Designing a minibinder against an Rrf2 family protein from Synergistota

How do you grip a surface where oily side chains sit right beside charged ones? That is the problem posed by our target, a putative transcriptional regulator of the Rrf2 family from Synergistota. Its largely helical site mixes aromatic rings and leucines with lysines and glutamates, along with glycines that offer no side chain at all. A binder has to cover the nonpolar parts while leaving each charge a partner or access to water.

Here is the target sequence: MAINQKCQYALRALYELSLHYPSGPVKIAHIAHSQGIPKKFLEGILGLLKSLGYVKSHRGKDGGYSLAKPPGQISVGEVIRGVQGPFSPVECIIGEDHCQLKGRCSFRPLWERAKAALEEVYDHTTFQDLLDQDKTPTEGERLESKGGSSDEPD

And here is the starting binder, 94 residues long: DDYFDDFDADDWALFFWMFFEDYMGNRITPKMKKSAKKYFKAFKKNAKKGQYKEYMKKYMYAFAKDNGLDPDEFIKGFDKYMKEMAKLAKDDDD

Here is the predicted structure of the unmutated complex.
């Protein structure tokens, strides 16, 4: 399952706020500029992240946003689920209403294993892990992922 | 204070795309992506300032029909998404 544009922006916003934790707050314009997120969409995305309990807003000219809890306590998997919903290799295992065979599909055990593999990776990766990896990246990996994209129209 | 008042045509196109990803999940096909690009080009060419929302919904209705989606349900979904995103963009609703 692809990570959609909204979720990619949300993950980038949380990464930027993680870089500044426990310092704060960080201005929206700074997050937008640093992470390549259109500022107007970032406002809505930060509102969503606030409603999910990941960020706090701060009013005033010195205001902005900060993480609501340490980056080591926020997994990538929980953010993906909160922003775009359960992740799955196919739609039919997300809910029984989506499967014509009502769960009697011969491929269902295969899809469940693939889903579990995605969960293992995402749920065991925190934003602190991402910060630590960024400080000592493997060769090439860090340079390739800057400004990742989804299949959006131009 | 309407969240969408300063949206230009590119903002509306991106906003639609983010909605479409939420609406379809894994069901977006390469054909649908090509169709969306055609409709975005027509929207950007013909939409006038102050009418972007109305033009976007007009093009979304046609897009839905061309791509085998129920146009009325698609527009209802977009309206709901607009309300949700506008609410989330507010600093405080109290």
């Amino acid at each position: 399952m692809a990570i959609n544009q909204k979720c990619q922006y949300a993950l980038r916003a949380l990464y930027e706020l993680s870089l500044h934790y426990p310092s704060g707050p960080v201005k929206i314009a700074h997050i937008a500029h640093s992470q390549g997120i259109p500022k107007k969409f970032l406002e809505g995305i930060l509102g969503l992240l606030k409603s999910l309990g990941y960020v706090k807003s701060h009013r005033g000219k010195d205001g902005g946003y900060s993480l609501a809890k340490p980056p080591g306590q926020i997994s990538v998997g929980e953010v993906i689920r909160g922003v775009q919903g359960p992740f799955s290799p196919v739609e039919c295992i997300i809910g029984e209403d989506h499967c014509q065979l009502k769960g009697r599909c011969s491929f269902r055990p295969l899809w469940e294993r693939a889903k579990a593999a995605l969960e293992e990776v995402y749920d065991h990766t925190t934003f602190q892990d991402l910060l630590d990896q960024d400080k000592t990246p493997t060769e090439g990996e860090r340079l390739e992922s800057k400004g990742g994209s989804s299949d959006e129209p131009d | 204070d309407d969240y969408f008042d300063d949206f230009d045509a590119d903002d509306w196109a991106l906003f639609f795309w983010m909605f479409f990803e939420d609406y379809m999940g894994n069901r977006i096909t390469p054909k649908m992506k090509k169709s969306a690009k055609k409709y975005f080009k027509a929207f950007k060419k013909n939409a006038k300032k102050g009418q972007y929302k109305e033009y976007m919904k007009k093009y979304m209705y046609a897009f839905a029909k061309d791509n085998g989606l129920d146009p009325d349900e698609f527009i209802k979904g977009f309206d709901k998404y607009m309300k949700e995103m506008a609410k989330l963009a507010k600093d405080d609703d109290d």

All the structures and binding effects we will discuss are computational estimates, and it would take experiments to confirm them.

At the start, the binder's opening loop and first helix gather around target K40 and F41 and reach across to target Q5, K6 and Y9. Its fourth helix lies along the target from E43 to K50. A script makes each variant from the best design so far, which we call the current lead, and we judge it against that lead.

1. We begin with D to A at position 92, in the binder's fourth helix. The predicted effect is positive. The aspartate only grazes target R59, whereas the alanine rests against target L46 and Y65 and makes a backbone hydrogen bond to target S57. Next door, binder D93 gains a hydrogen bond to target Y65. A small nonpolar group probably suits this patch better than a carboxylate, which is costly to remove from water. This variant becomes the current lead.

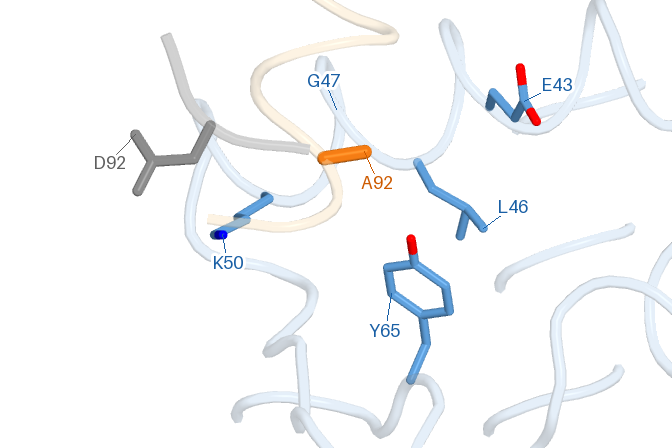
D to A at position 92, with the old binder laid onto the new pose, the old side chain in gray, the new one in orange, and target E43, L46, G47, K50 and Y65 in blue. Here and below, any dashes link polar atoms that lie close in one sampled model; some don't hold up in repeat predictions, and the text doesn't count them.

2. Next comes A to Y at position 36, in the second helix, and the predicted effect is neutral. Neither side chain keeps up a contact with the target, so the added ring seems to have nothing to work on. We keep the alanine.

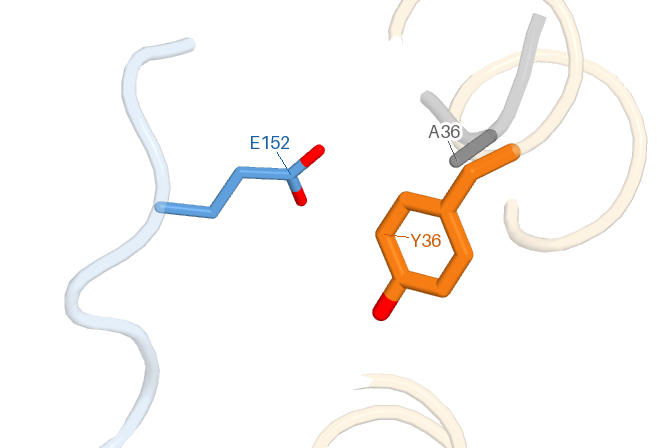
A to Y at position 36, shown with target E152.

3. Changing A to N at position 89, in the fourth helix, has a negative predicted effect. Both residues lie against target E43, but the neighbors suffer. Binder M85 leaves target G44, and binder D91 and A92 lose their backbone hydrogen bonds to target K50 and S57. The larger, polar amide may keep this helix from settling closely. The current lead stays.

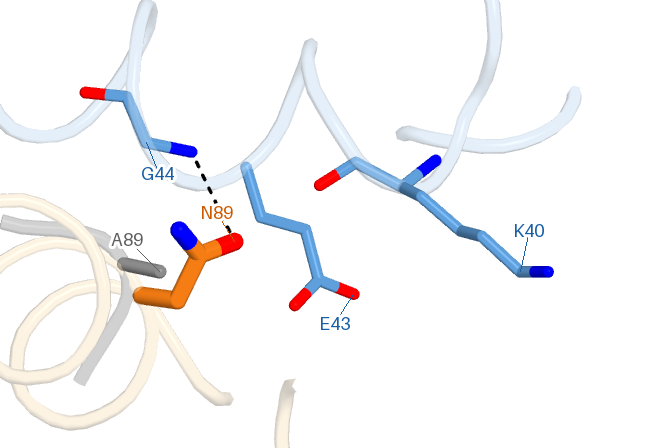
A to N at position 89, with target K40, E43 and G44.

4. Now take F to L at position 15, in the first helix. Here the predicted effect is positive. Leucine touches target F41 just as phenylalanine does. Meanwhile binder M85 shifts from target G44 onto F41, and binder Y3 stops leaning on target K40. One reading is that the smaller side chain, still hydrophobic, lets the binder close more comfortably around the target's ring. We carry L15 forward.

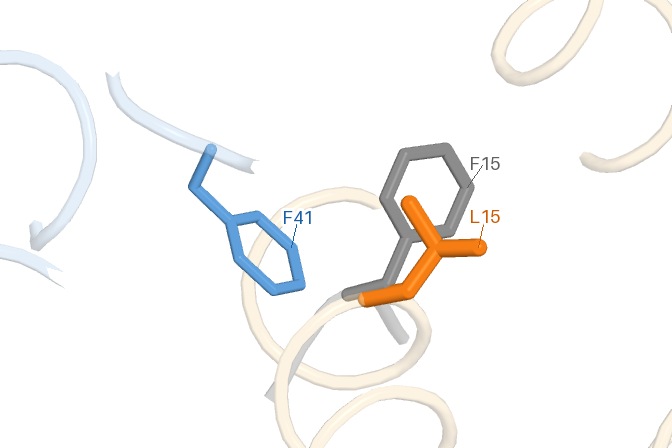
F to L at position 15, beside target F41.

5. This variant pairs K to R at position 33 with M to W at position 85. Together they leave the prediction about where it was. Position 33, in the second helix, has no lasting contact either way. In the fourth helix, the tryptophan keeps methionine's contact with target F41 and adds target K6, G44 and I45. Touching more of the target, then, need not improve a design. Neither change is kept.

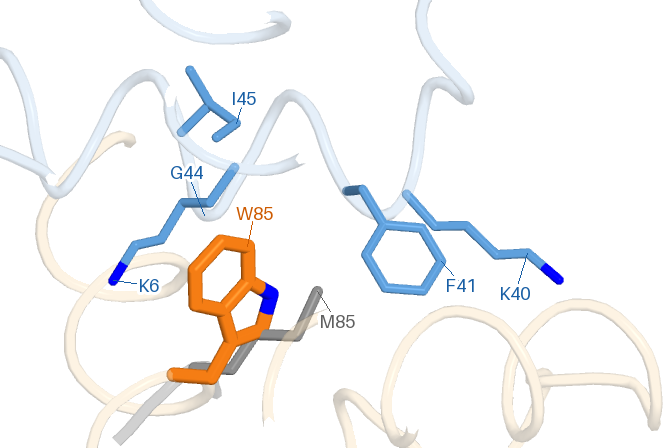
M to W at position 85, with target K6, K40, F41, G44 and I45.

6. We try K to D at position 37 along with L to I at position 88, and the predicted effect is strongly negative. In the second helix, the lysine touches target D154, while the aspartate has no stable partner. In the fourth, isoleucine meets the same target residues as leucine: G44, G47 and L48. Elsewhere, binder D22 loses its salt bridge to target K6, and binder A89 and D91 let go of target E43 and K50. New contacts with target P38 and R59 apparently do not compensate. Isoleucine's branch near the backbone could unsettle the helix, or the charge reversal could be responsible. We cannot separate them, and both are dropped.

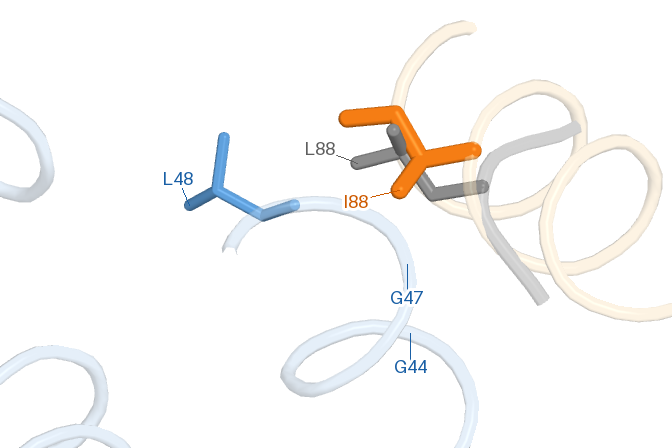
L to I at position 88, with target G44, G47 and L48.

7. What about F to L at position 20, in the first helix? The predicted effect is negligible. Neither residue engages the target consistently. Binder D11 does lose its salt bridge to target K40, which suggests that this charge pair is dispensable. The current lead keeps F20.

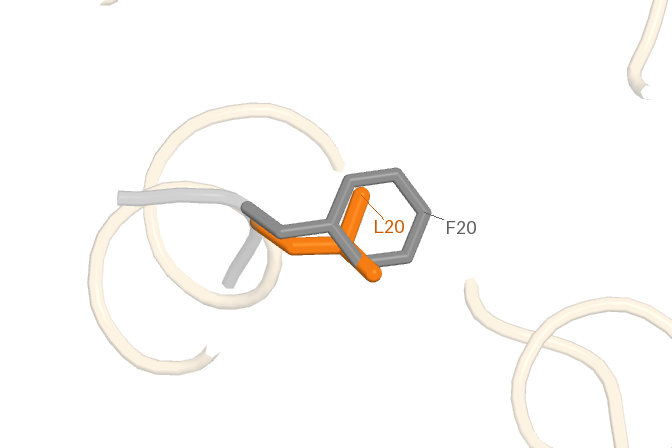
F to L at position 20, with no target residue near enough to draw.

8. Here we combine Y to D at position 3 with M to S at position 85, for a neutral predicted effect. In the opening loop, the aspartate gives up tyrosine's hydrogen bond to the backbone of target K40. The serine loses methionine's contact with target F41 and only brushes target G44. The contacts do not explain why these losses cost so little. We adopt neither change.

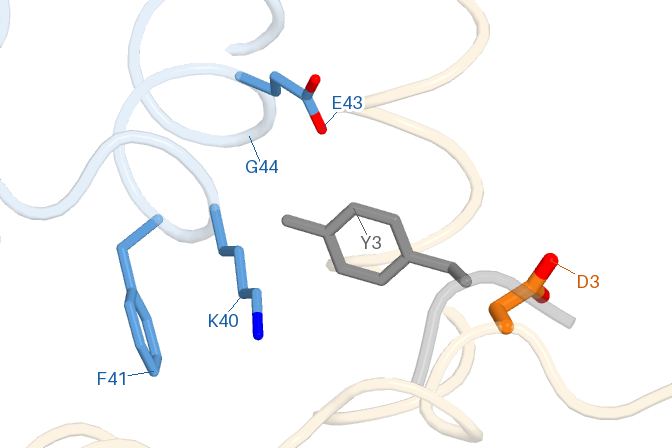
Y to D at position 3, with target K40, F41, E43 and G44.

9. Now M to W at position 85 comes on its own, and predicted binding is essentially unchanged. Again the large ring reaches beyond target F41 to K6, G44 and I45. With the serine variant in mind, we can infer that this position tolerates very different sizes. Methionine stays.

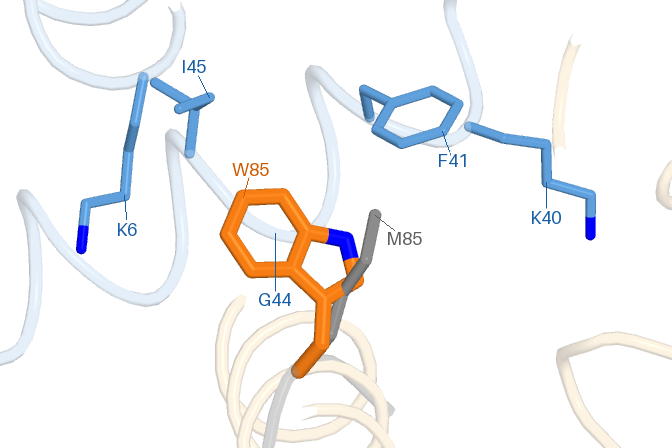
M to W at position 85 as a single change, with target K6, K40, F41, G44 and I45.

10. The next variant carries Y to F at position 3 and D to L at position 91. Its predicted effect is positive. Without the hydroxyl, binder residue 3 trades its hydrogen bond for packing against target K40 and E43. In the fourth helix, the leucine preserves the backbone hydrogen bond to target K50 and adds contact with target S51. Some polar links disappear: those from binder D6 and D11 to target K40, and from binder D93 to target Y65. Nonpolar packing may be worth more here than bonds that compete with water, though we cannot credit either change alone. Both enter the current lead.

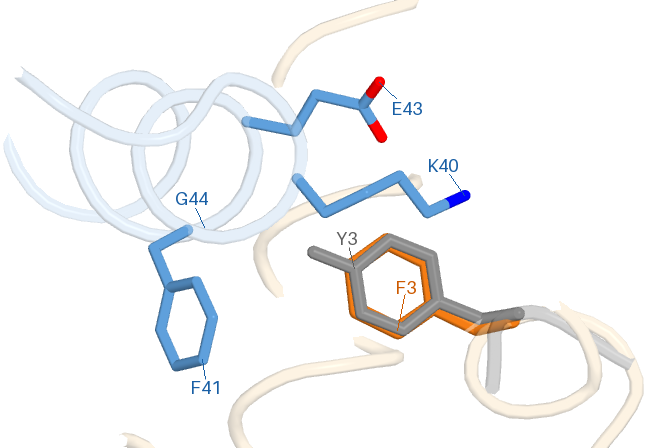
Y to F at position 3, with target K40, F41, E43 and G44.

11. With F to E at position 3 and L to F at position 14, we get a large negative predicted effect. The glutamate gives up the ring's packing and brings a like charge near target E43. In the first helix, phenylalanine keeps leucine's contacts with target P38 and F41 and adds Q5 and Y9. But binder M18 loses target Y9, and binder D11 and M85 lose target F41, even as the polar links to target K40 return. Repulsion and crowding are both plausible causes. We discard the pair.

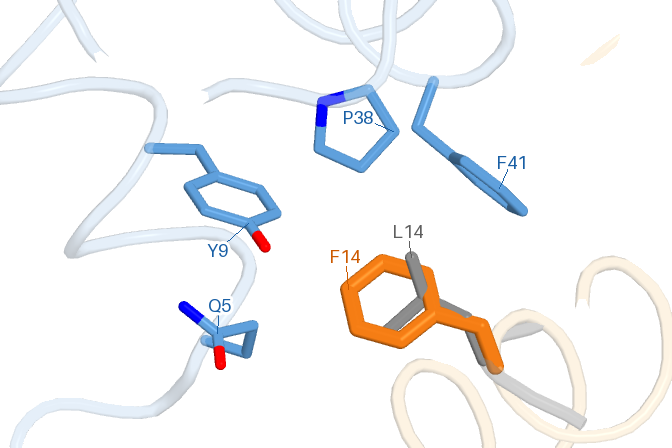
L to F at position 14, with target Q5, Y9, P38 and F41.

12. For D to N at position 93, near the end of the fourth helix, the predicted effect is neutral. The aspartate just skims target Y65, while the asparagine hydrogen bonds to it, and binder L91 picks up packing against target K50. Perhaps the new bond merely replaces one with water. The current lead is unchanged.

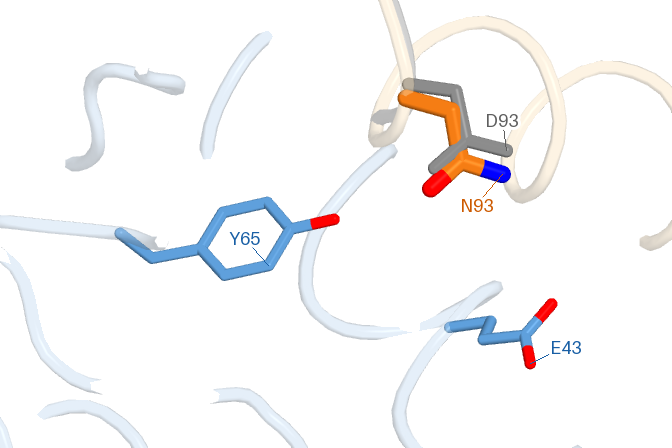
D to N at position 93, with target E43 and Y65.

13. We turn to L to Y at position 14. The predicted effect is sharply negative. Tyrosine holds on to target F41 but loses P38. Binder M18 comes away from target Q5 and Y9, and binder F3 from target K40. Restored polar links to K40 and added packing on target K50 do not make up for it. Since this change comes alone, we can pin the outcome on position 14, where a bulky ring probably displaces its neighbors. Leucine remains.

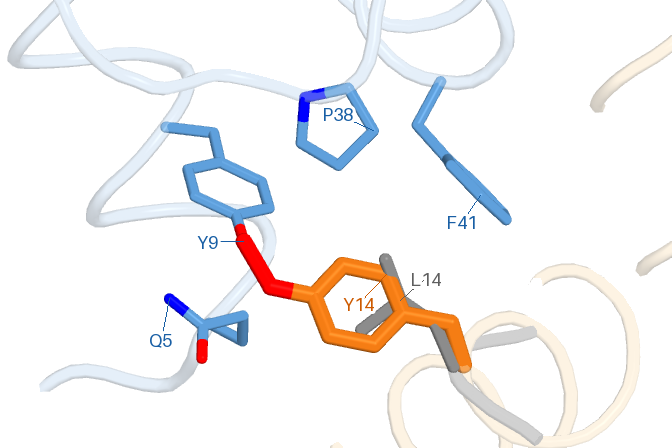
L to Y at position 14, with target Q5, Y9, P38 and F41.

14. Consider L to R at position 88 together with A to L at position 89. The predicted effect is negative, by a wide margin. Arginine still touches target L48 but abandons G44 and G47, while the new leucine meets target E43 as alanine does. Farther along, binder L91 loses target S51 and binder A92 loses target L46, although the polar links to target K40 reappear. Glycines allow helices to approach closely, and either the added charge or the added bulk could spoil that fit. Both changes are set aside.

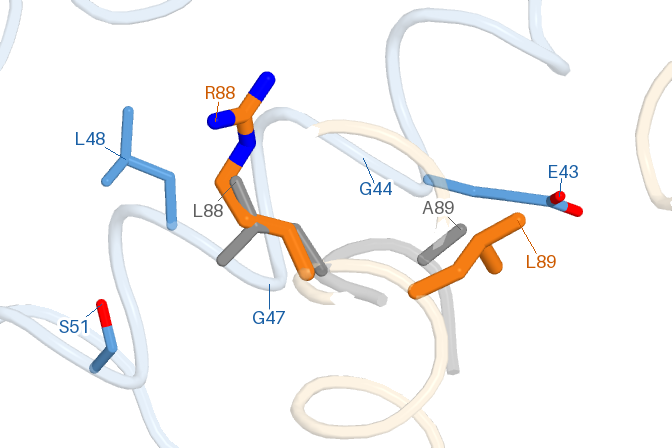
L to R at position 88 and A to L at position 89, with target E43, G44, G47, L48 and S51.

15. Changing D to W at position 93 makes little predicted difference. A glancing contact with target Y65 gives way to packing against target E43. As with asparagine, a new contact this near the chain's end seems to add little, and we keep the aspartate.

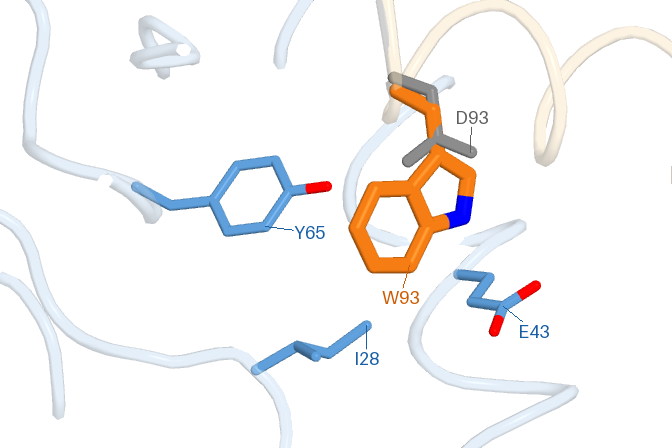
D to W at position 93, with target I28, E43 and Y65.

The best design overall is therefore variant 10, with this sequence: DDFFDDFDADDWALLFWMFFEDYMGNRITPKMKKSAKKYFKAFKKNAKKGQYKEYMKKYMYAFAKDNGLDPDEFIKGFDKYMKEMAKLAKLADD

It carries Y to F at position 3, F to L at position 15, D to L at position 91 and D to A at position 92. Its predicted binding is far better than that of the starting design, and its interface is modelled with confidence.

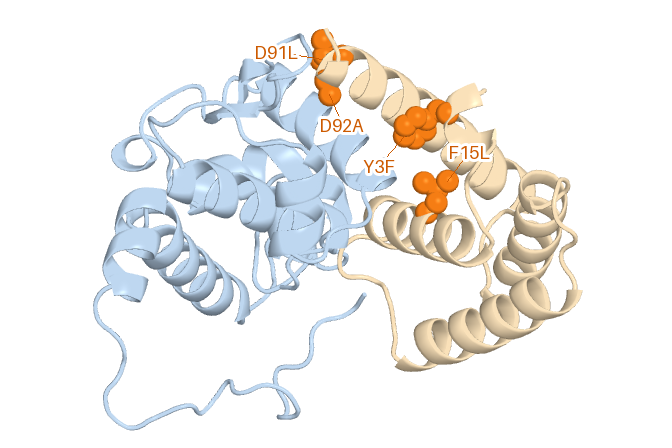
The whole final complex, with the target in pale blue, the binder in pale orange, and the side chains that differ from the start as orange spheres.

So what does this target want from a binder? The predictions favor a hydrophobic collar around target F41, built chiefly from binder F7, L14, L15 and M18, with leucine preferred over the aromatic rings tried at positions 14 and 15. Nearby, binder F3 covers target K40 and E43. Complementary charges frame this core, with binder D6, D22 and R27 pairing with target K40, K6 and E91, although no variant tests those binder positions.

Along the fourth helix, the predictions favor a close, nonpolar fit: leucine at 88 over target G44, G47 and L48, a small alanine at 89, and another at 92 against target L46 and Y65. Leucine at 91 suits target S51, though its apparent benefit is seen only together with F3. Extra contacts from binder positions 85 and 93 bring no predicted gain, nor do the changes tried away from the interface.

The clearest things to avoid are tyrosine at 14 and asparagine at 89. The predictions also count against phenylalanine at 14, glutamate at 3, aspartate at 37, isoleucine or arginine at 88 and leucine at 89, but less certainly, because each comes with a second change.